# Nanobody mutations against an orphan protein from Photobacterium profundum

Target, the Photobacterium profundum orphan protein: MVTLVISCSVSAGNIVTDKALALESAKLAYVKLNHRVDICLGKKEREIDITDLWLLKQPIEKQKAIVFVLLKYAEDKCAQNEENAYIKAIFDLAVLGDRKALDEYIELSQYGNLDDNIRDLLDGVSKKEIERLSVTDEYSTPFNIISAFN

Starting nanobody, numbered sequentially rather than by an antibody scheme: EVQLQASGGGFVQPGGSLRLSCAASGYIYRPPPMGWFRQAPGKEREFVSAIGTALIPGTYYADSVKGRFTISRDNSKNTVYLQMNSLRAEDTATYYCAPGRGGILSTRLADYGYWGQGTQVTVSS

The two are predicted to dock like this:
């Protein structure tokens, strides 16, 4: 069991199956990431109250954009370790000649860019204040954004 | 909880076509396998089609739709499609899309979750 992780190049298998071993490692990392994402999605049931004075001073549409970005940071943080392990595993697979999962990942990453409208609403908003909020108890784990603005 | 909403349903004559869409907007950096299911009034939800990913490739179809329906995936839009051709009255149902739990590609209803409202397809003469 631990040998599989330690010897991702040659253990338990033989050299002829290095790509096959890398594929199975990537599938395992994929399953672990999916399990973690399910947990992170469940955390979005958590309700929050907006009480920060700086945030409350912003126009309501900017408040919504700021809180949306905070949620995205929290989601990314929640599964970060599992996602990093997945990225490593599909990169290793790509080095061995199977790029399909890495190419898929890159294509989907381009889809995830912020909407132009949200990006525009954040123009002129203090990045320092967003970063400060992102590490607070309220905003550092996923939460229910809909209920926050009722 | 994330729920995937199918769209694109409607009324169509027998022999007609429809294209259903399912946007997977929850977590975008690793797409799950996706399945289409349908439920007619008074019947249990049944498997229609499923599609995998680069790591877990494959497409599956219920026998009743093979040759008429085609499932596809467009990662640039994070969207899965079900092209339904040669529609029949028995295809009338509410159609649902859902991700495979834990990244599973399967034909079993129990392996899917996060159900949304679905989209109605009505095929009538």
């Amino acid at each position: 069991m631990v040998t599989l992780v330690i010897s991702c190049s040659v253990s338990a298998g033989n050299i002829v199956t290095d790509k096959a071993l890398a594929l199975e490692s990537a599938k395992l990392a994929y399953v672990k990431l999916n399990h973690r994402v399910d947990i992170c999605l469940g955390k979005k049931e958590r309700e929050i109250d907006i009480t920060d004075l700086w945030l409350l001073k912003q126009p309501i549409e900017k408040q919504k954009a700021i809180v949306f970005v905070l949620l995205k940071y929290a989601e990314d943080k929640c599964a970060q370790n599992e996602e990093n392990a997945y990225i490593k595993a599909i990169f290793d697979l790509a080095v061995l000649g199977d790029r399909k999962a890495l190419d898929e990942y890159i294509e989907l990453s381009q889809y995830g860019n912020l909407d132009d409208n949200i990006r525009d609403l954040l123009d002129g908003v203090s990045k320092k204040e967003i970063e400060r909020l992102s590490v607070t108890d309220e905003y550092s784990t996923p939460f229910n954004i809909i209920s926050a603005f009722n | 909880e994330v729920q995937l909403q199918a769209s694109g349903g409607g009324f169509v004559q027998p022999g007609g076509s429809l294209r259903l869409s399912c946007a997977a907007s929850g977590y975008i950096y690793r797409p799950p396998p996706m399945g289409w299911f349908r439920q007619a009034p008074g019947k249990e939800r049944e498997f229609v089609s499923a599609i995998g990913t680069a790591l877990i490739p494959g497409t599956y179809y219920a026998d009743s739709v093979k040759g008429r329906f085609t499932i596809s995936r467009d990662n640039s839009k994070n969207t899965v499609y079900l092209q339904m051709n040669s529609l029949r009255a028995e295809d009338t149902a509410t159609y649902y899309c859902a991700p495979g739990r834990g990244g599973i590609l399967s034909t079993r209803l129990a392996d899917y979750g996060y159900w949304g409202q679905g989209t109605q397809v009505t095929v009538s003469s």

All structures and mutation effects here are computed predictions, not measurements.

## I28->Q and G103->H

This variant is predicted to bind more weakly, so the starting nanobody remains the working design. Q28 in CDR1 settles against target Y111 and G112, and H103 in CDR3 hydrogen-bonds to target N34. Binder Y114, however, loses its hydrogen bond to target D38, which may outweigh those gains.

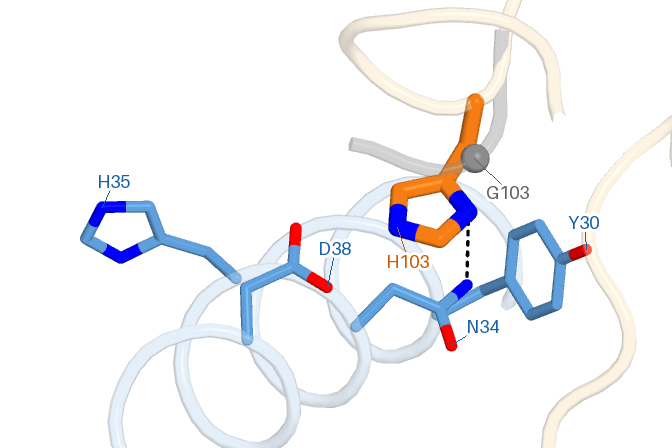
G103->H near target Y30, N34 and D38, with the old side chain gray, the new one orange and target residues blue. Throughout, dashed lines are the polar contacts of just the one model drawn; the text follows the consensus of the predictions, so the two can differ.

## R30->K and L55->P

Predicted affinity decreases sharply, and no reliable pose emerges. Binder R30 originally rests on target L33, while L55 in CDR2 sits among target A26, Y30, Y86 and A101. Proline may fill that hydrophobic pocket poorly and distort the loop, though the lysine could also be responsible.

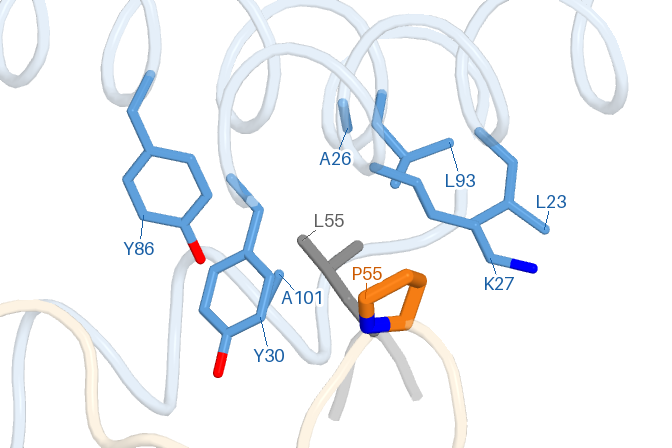
L55->P overlaid on the earlier pose, near target A26, Y30, Y86 and A101.

## Y27->D, I28->L and P31->I

These CDR1 mutations are predicted to impair binding. Binder Y27 gives up its hydrogen bond to target E83, and the aspartate lands near target E75, where repulsion is plausible. L28 finds no lasting contact, and I31 keeps target Y30 and L108 but stops packing against E104.

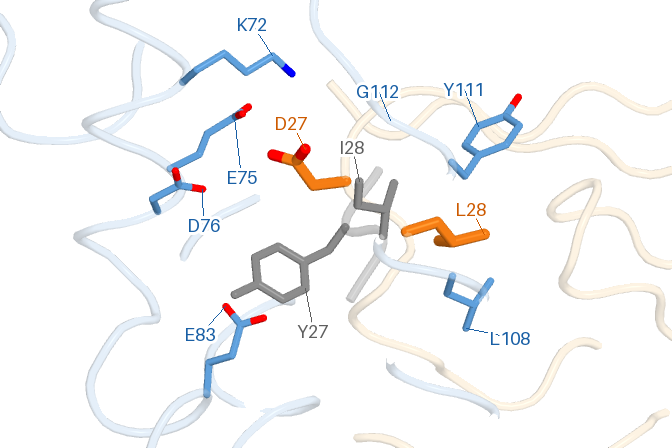
Y27->D and I28->L with target E75, E83 and Y111.

## T53->K, L55->Y and G102->N

The calculation strongly disfavors this variant and cannot place it with confidence. Binder T53 and G102 only graze the target beforehand, whereas L55 is well embedded. Tyrosine may be too bulky for that pocket, but the other two mutations also add bulk.

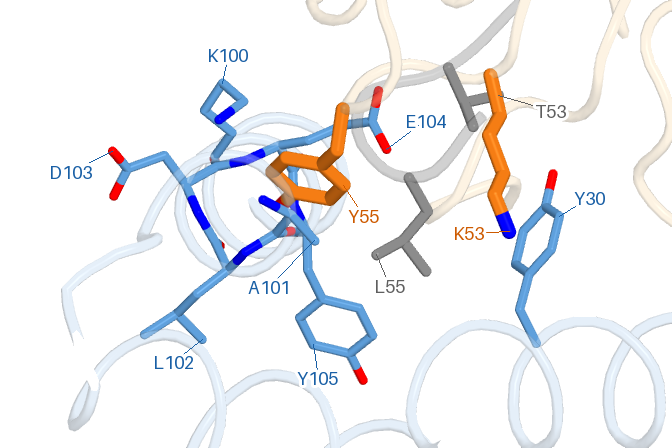
L55->Y and T53->K overlaid on the earlier pose, near target Y30, A101 and E104.

## G102->A and Y114->W

This CDR3 pair is predicted to bind more tightly and becomes the working design. Where glycine makes only glancing contact, A102 packs against target H35 and forms a backbone hydrogen bond to D38. W114 trades the tyrosine's hydrogen bond to target D38 for a broader footprint across D38, L41 and G42, while binder V2 leaves L41. Better coverage of this helix probably explains the gain, though either mutation could supply it.

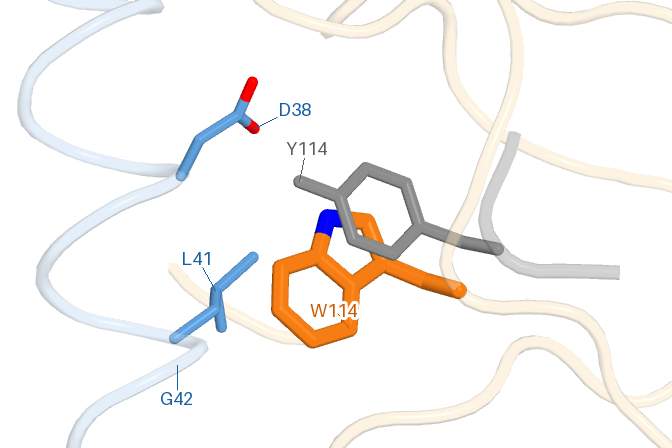
Y114->W beside target D38, L41 and G42.

## T53->S and A54->G

Predicted binding is reduced. Binder S53, like the threonine, merely brushes target Y30 and E104. G54 keeps the backbone hydrogen bond to target E104 but loses alanine's packing against K100, A101 and E104, making the missing methyl group the likelier cause.

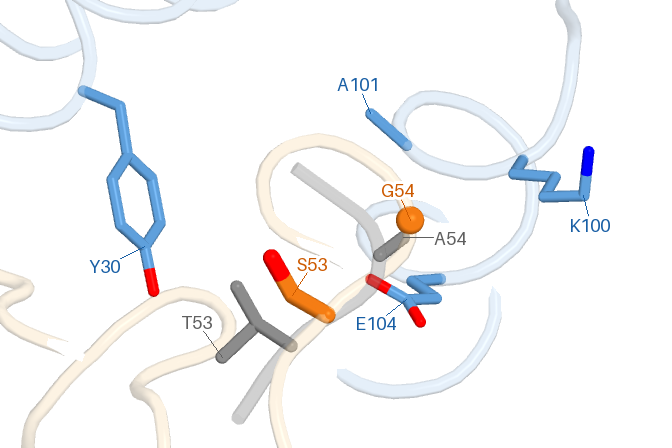
A54->G and T53->S with target Y30, K100, A101 and E104.

## R30->E and A54->G

Predicted affinity decreases steeply, leaving no dependable pose. In the working design, R30 forms a salt bridge with target E83 and lies against L33, Y86 and Y105. Glutamate would turn that attraction into repulsion, presumably compounding the loss of the binder's A54 methyl group.

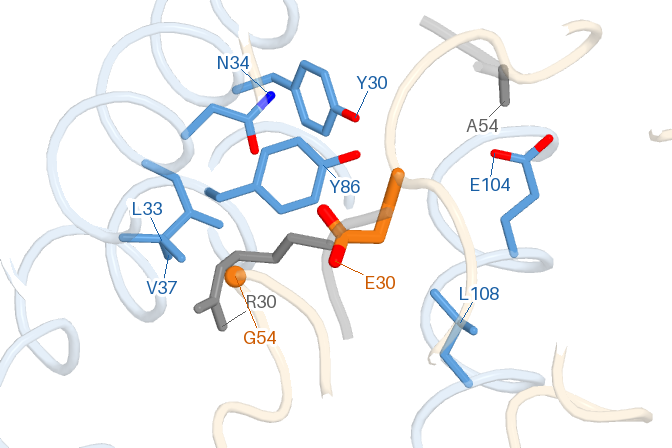
R30->E and A54->G with target Y30, L33, Y86 and E104.

## I28->M and A54->H

Predicted binding is essentially unchanged, so neither mutation is kept. M28 stays as marginal as isoleucine beside target L108. H54 retains target K100, A101 and the backbone bond to E104, and adds a hydrogen bond to D98. Binder R30 meanwhile swaps its salt bridge with target E83 for a hydrogen bond to N34, perhaps cancelling any benefit.

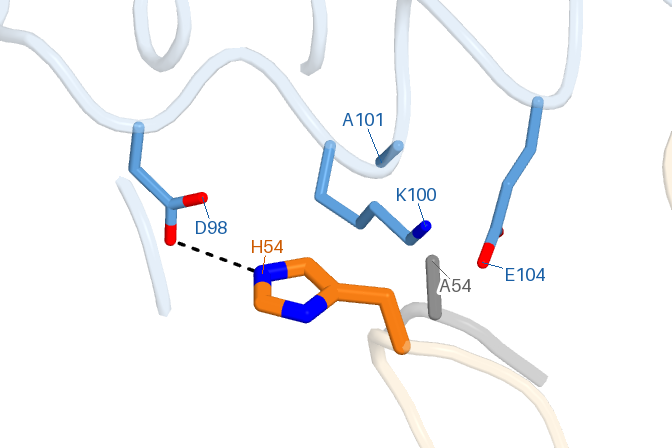
A54->H beside target D98, K100, A101 and E104.

## I28->Y and G103->S

The pair is disfavored by the calculation. Two weakly engaged positions gain hydrogen bonds, Y28 to the backbone of target E75 and S103 to target N34. Yet binder Y27 leaves target V37, and W114 leaves G42. As with histidine, a side chain at 103 reaches N34 without an overall gain.

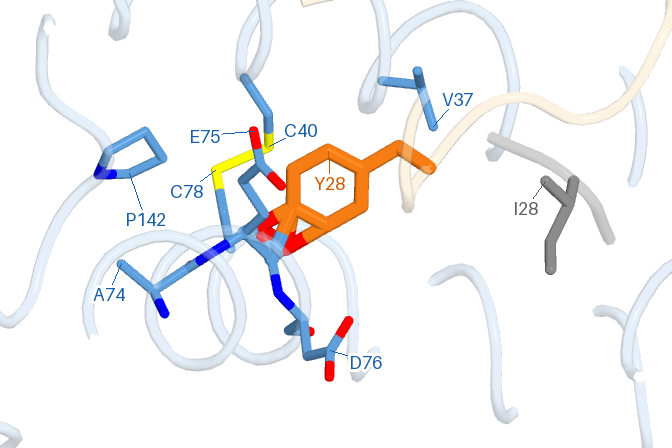
I28->Y near target V37, C40 and E75, with the old binder overlaid on the new pose.

## Y27->K, Y29->F and A102->S

Predicted affinity stays about level, and the working design stands. K27 loses the tyrosine's packing on target V37 and E75, and F29 drops contacts that are already faint. S102 preserves alanine's interactions and adds a hydrogen bond to target H35, suggesting room for a small polar group.

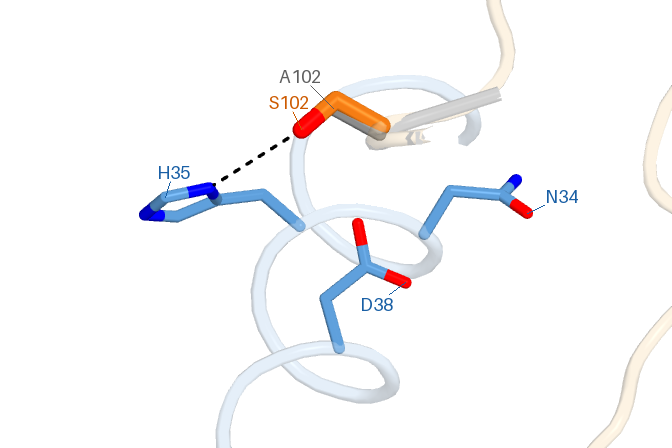
A102->S with target N34, H35 and D38.

## I28->L and P31->A

The calculation rates this variant about equal, and it is not adopted. L28 packs against target E75 instead of skimming L108. A31 reproduces proline's backbone bond to target Y30 and its packing on E104 and L108, so the ring appears dispensable.

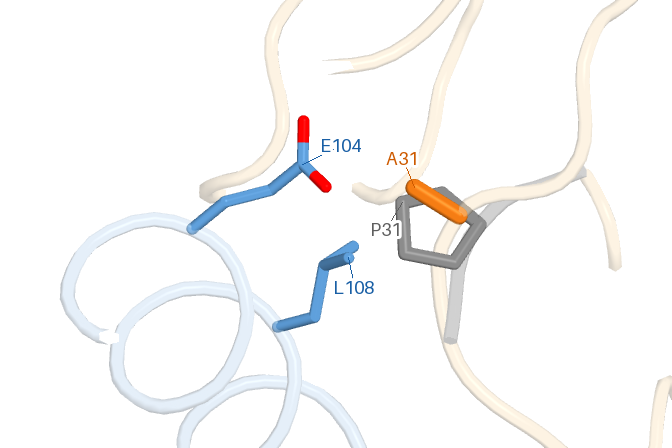
P31->A beside target E104 and L108.

## Y27->P and R101->D

This variant is predicted to bind more weakly. P27 keeps target E75 but loses V37. In CDR3, an arginine at the fringe of target D38 becomes an aspartate close to it, so charge repulsion may contribute.

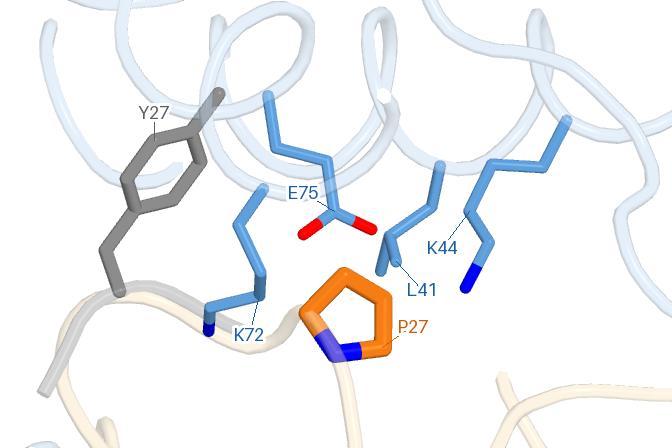
Y27->P near target L41, K44 and E75, with the old binder overlaid on the new pose.

## Y27->W, Y29->L and T53->S

Predicted binding is more or less unchanged, so the working design stays. W27 moves from target V37 and E75 to L41, L29 remains peripheral, and S53 now hydrogen-bonds to target Y30. Serine's tolerance here fits the idea that glycine at 54 causes the earlier T53->S and A54->G setback.

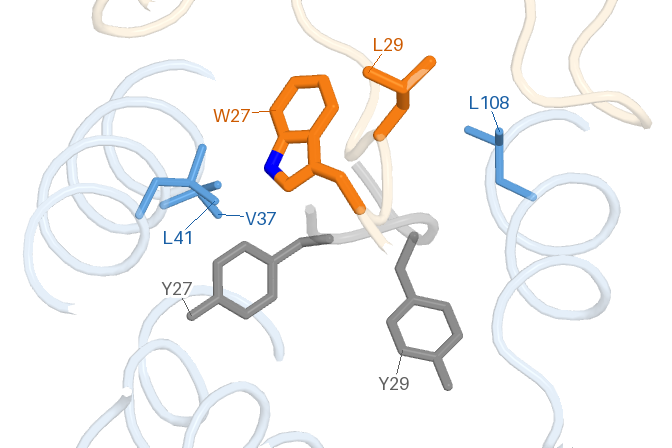
Y29->L and Y27->W near target V37, L41 and L108, with the old binder overlaid on the new pose.

## I28->L, Y29->W and G103->K

These mutations are predicted to impair binding severely, with no trustworthy pose. All three original residues contact the target only lightly, so lost contacts explain little. Since L28 appears in a neutral variant, crowding by W29 or K103 is the more plausible cause.

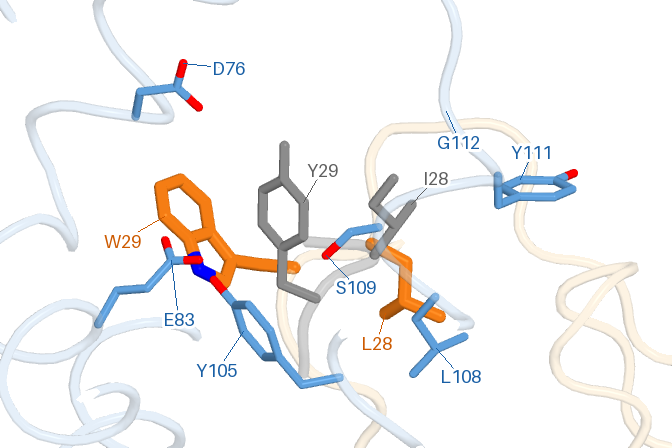
Y29->W and I28->L overlaid on the earlier pose, near target E83, Y105 and L108.

## P32->N and L55->Y

Predicted binding is greatly reduced, and the pose is again uncertain. Binder P32 hardly meets target Y30 and N34, though it may shape CDR1. Every replacement of binder L55 so far accompanies a collapse, which suggests a pocket suited to leucine, although none is tested alone.

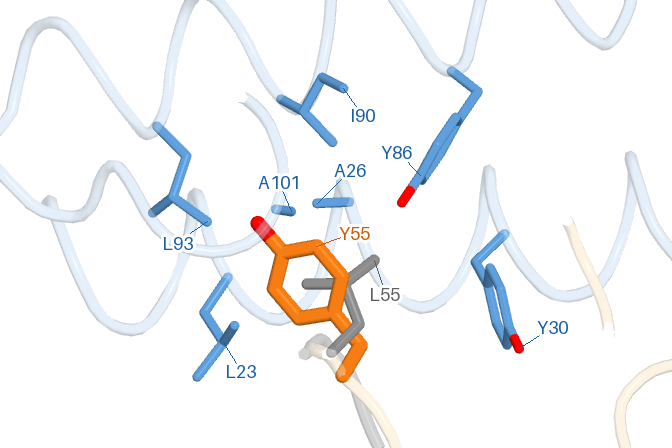
L55->Y among target A26, Y30, Y86 and A101.

## I28->T, P31->I and G113->N

Predicted affinity increases substantially, and this becomes the working design. T28 trades isoleucine's faint contact with target L108 for packing and a hydrogen bond at E75. I31 loses proline's backbone bond to target Y30 and most of its packing, while position 113 in CDR3 has no stable contact before or after.

Nearby, binder G26 gains a backbone hydrogen bond to target K44, and V2 and Y29 pack against L41. Binder D74 also no longer sits close to the like-charged target E107. A repositioned CDR1 may account for the gain, but no single mutation can be credited, and P31->I also appears in a disfavored variant.

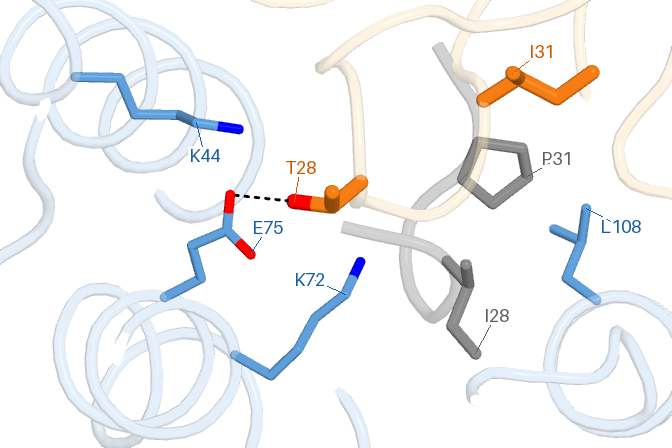
I28->T and P31->I near target K44, E75 and L108, with the old binder overlaid on the new pose.

## What the target wants from a binder

The best design carries I28->T, P31->I, G102->A, G113->N and Y114->W. It is predicted to bind much more tightly than the start, with a confidently modelled interface.

Final sequence: EVQLQASGGGFVQPGGSLRLSCAASGYTYRIPPMGWFRQAPGKEREFVSAIGTALIPGTYYADSVKGRFTISRDNSKNTVYLQMNSLRAEDTATYYCAPGRAGILSTRLADYNWWGQGTQVTVSS

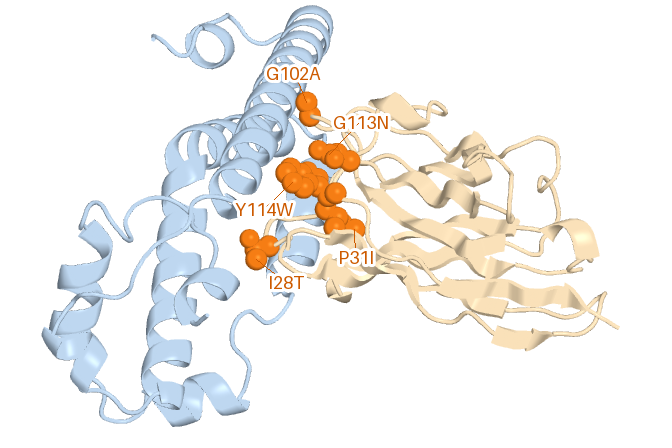
The final complex, with the target pale blue, the binder pale orange and side chains that differ from the start as orange spheres.

In CDR2, the predictions favor leucine at 55, in the pocket formed by target A26, Y30, Y86 and A101. Position 54 seems to need a side chain against target K100 and A101, with alanine or histidine accepted.

In CDR1, they favor R30, which pairs with target E83 and hydrogen-bonds to Y105 and S109. The best design also puts a small hydroxyl side chain, T28, at target E75, and spreads the aromatic Y29 over V37, C40 and L41.

In CDR3, they favor alanine or serine at 102 beside target H35 and D38, together with tryptophan at 114, which in the final model covers target L41 and hydrogen-bonds to D38.

The calculations argue against acidic residues at binder positions 27, 30 and 101, which lie near target carboxylates. They also disfavor replacing L55 or R30, putting glycine at 54, or enlarging G103. Because every variant combines mutations, these preferences remain inferences.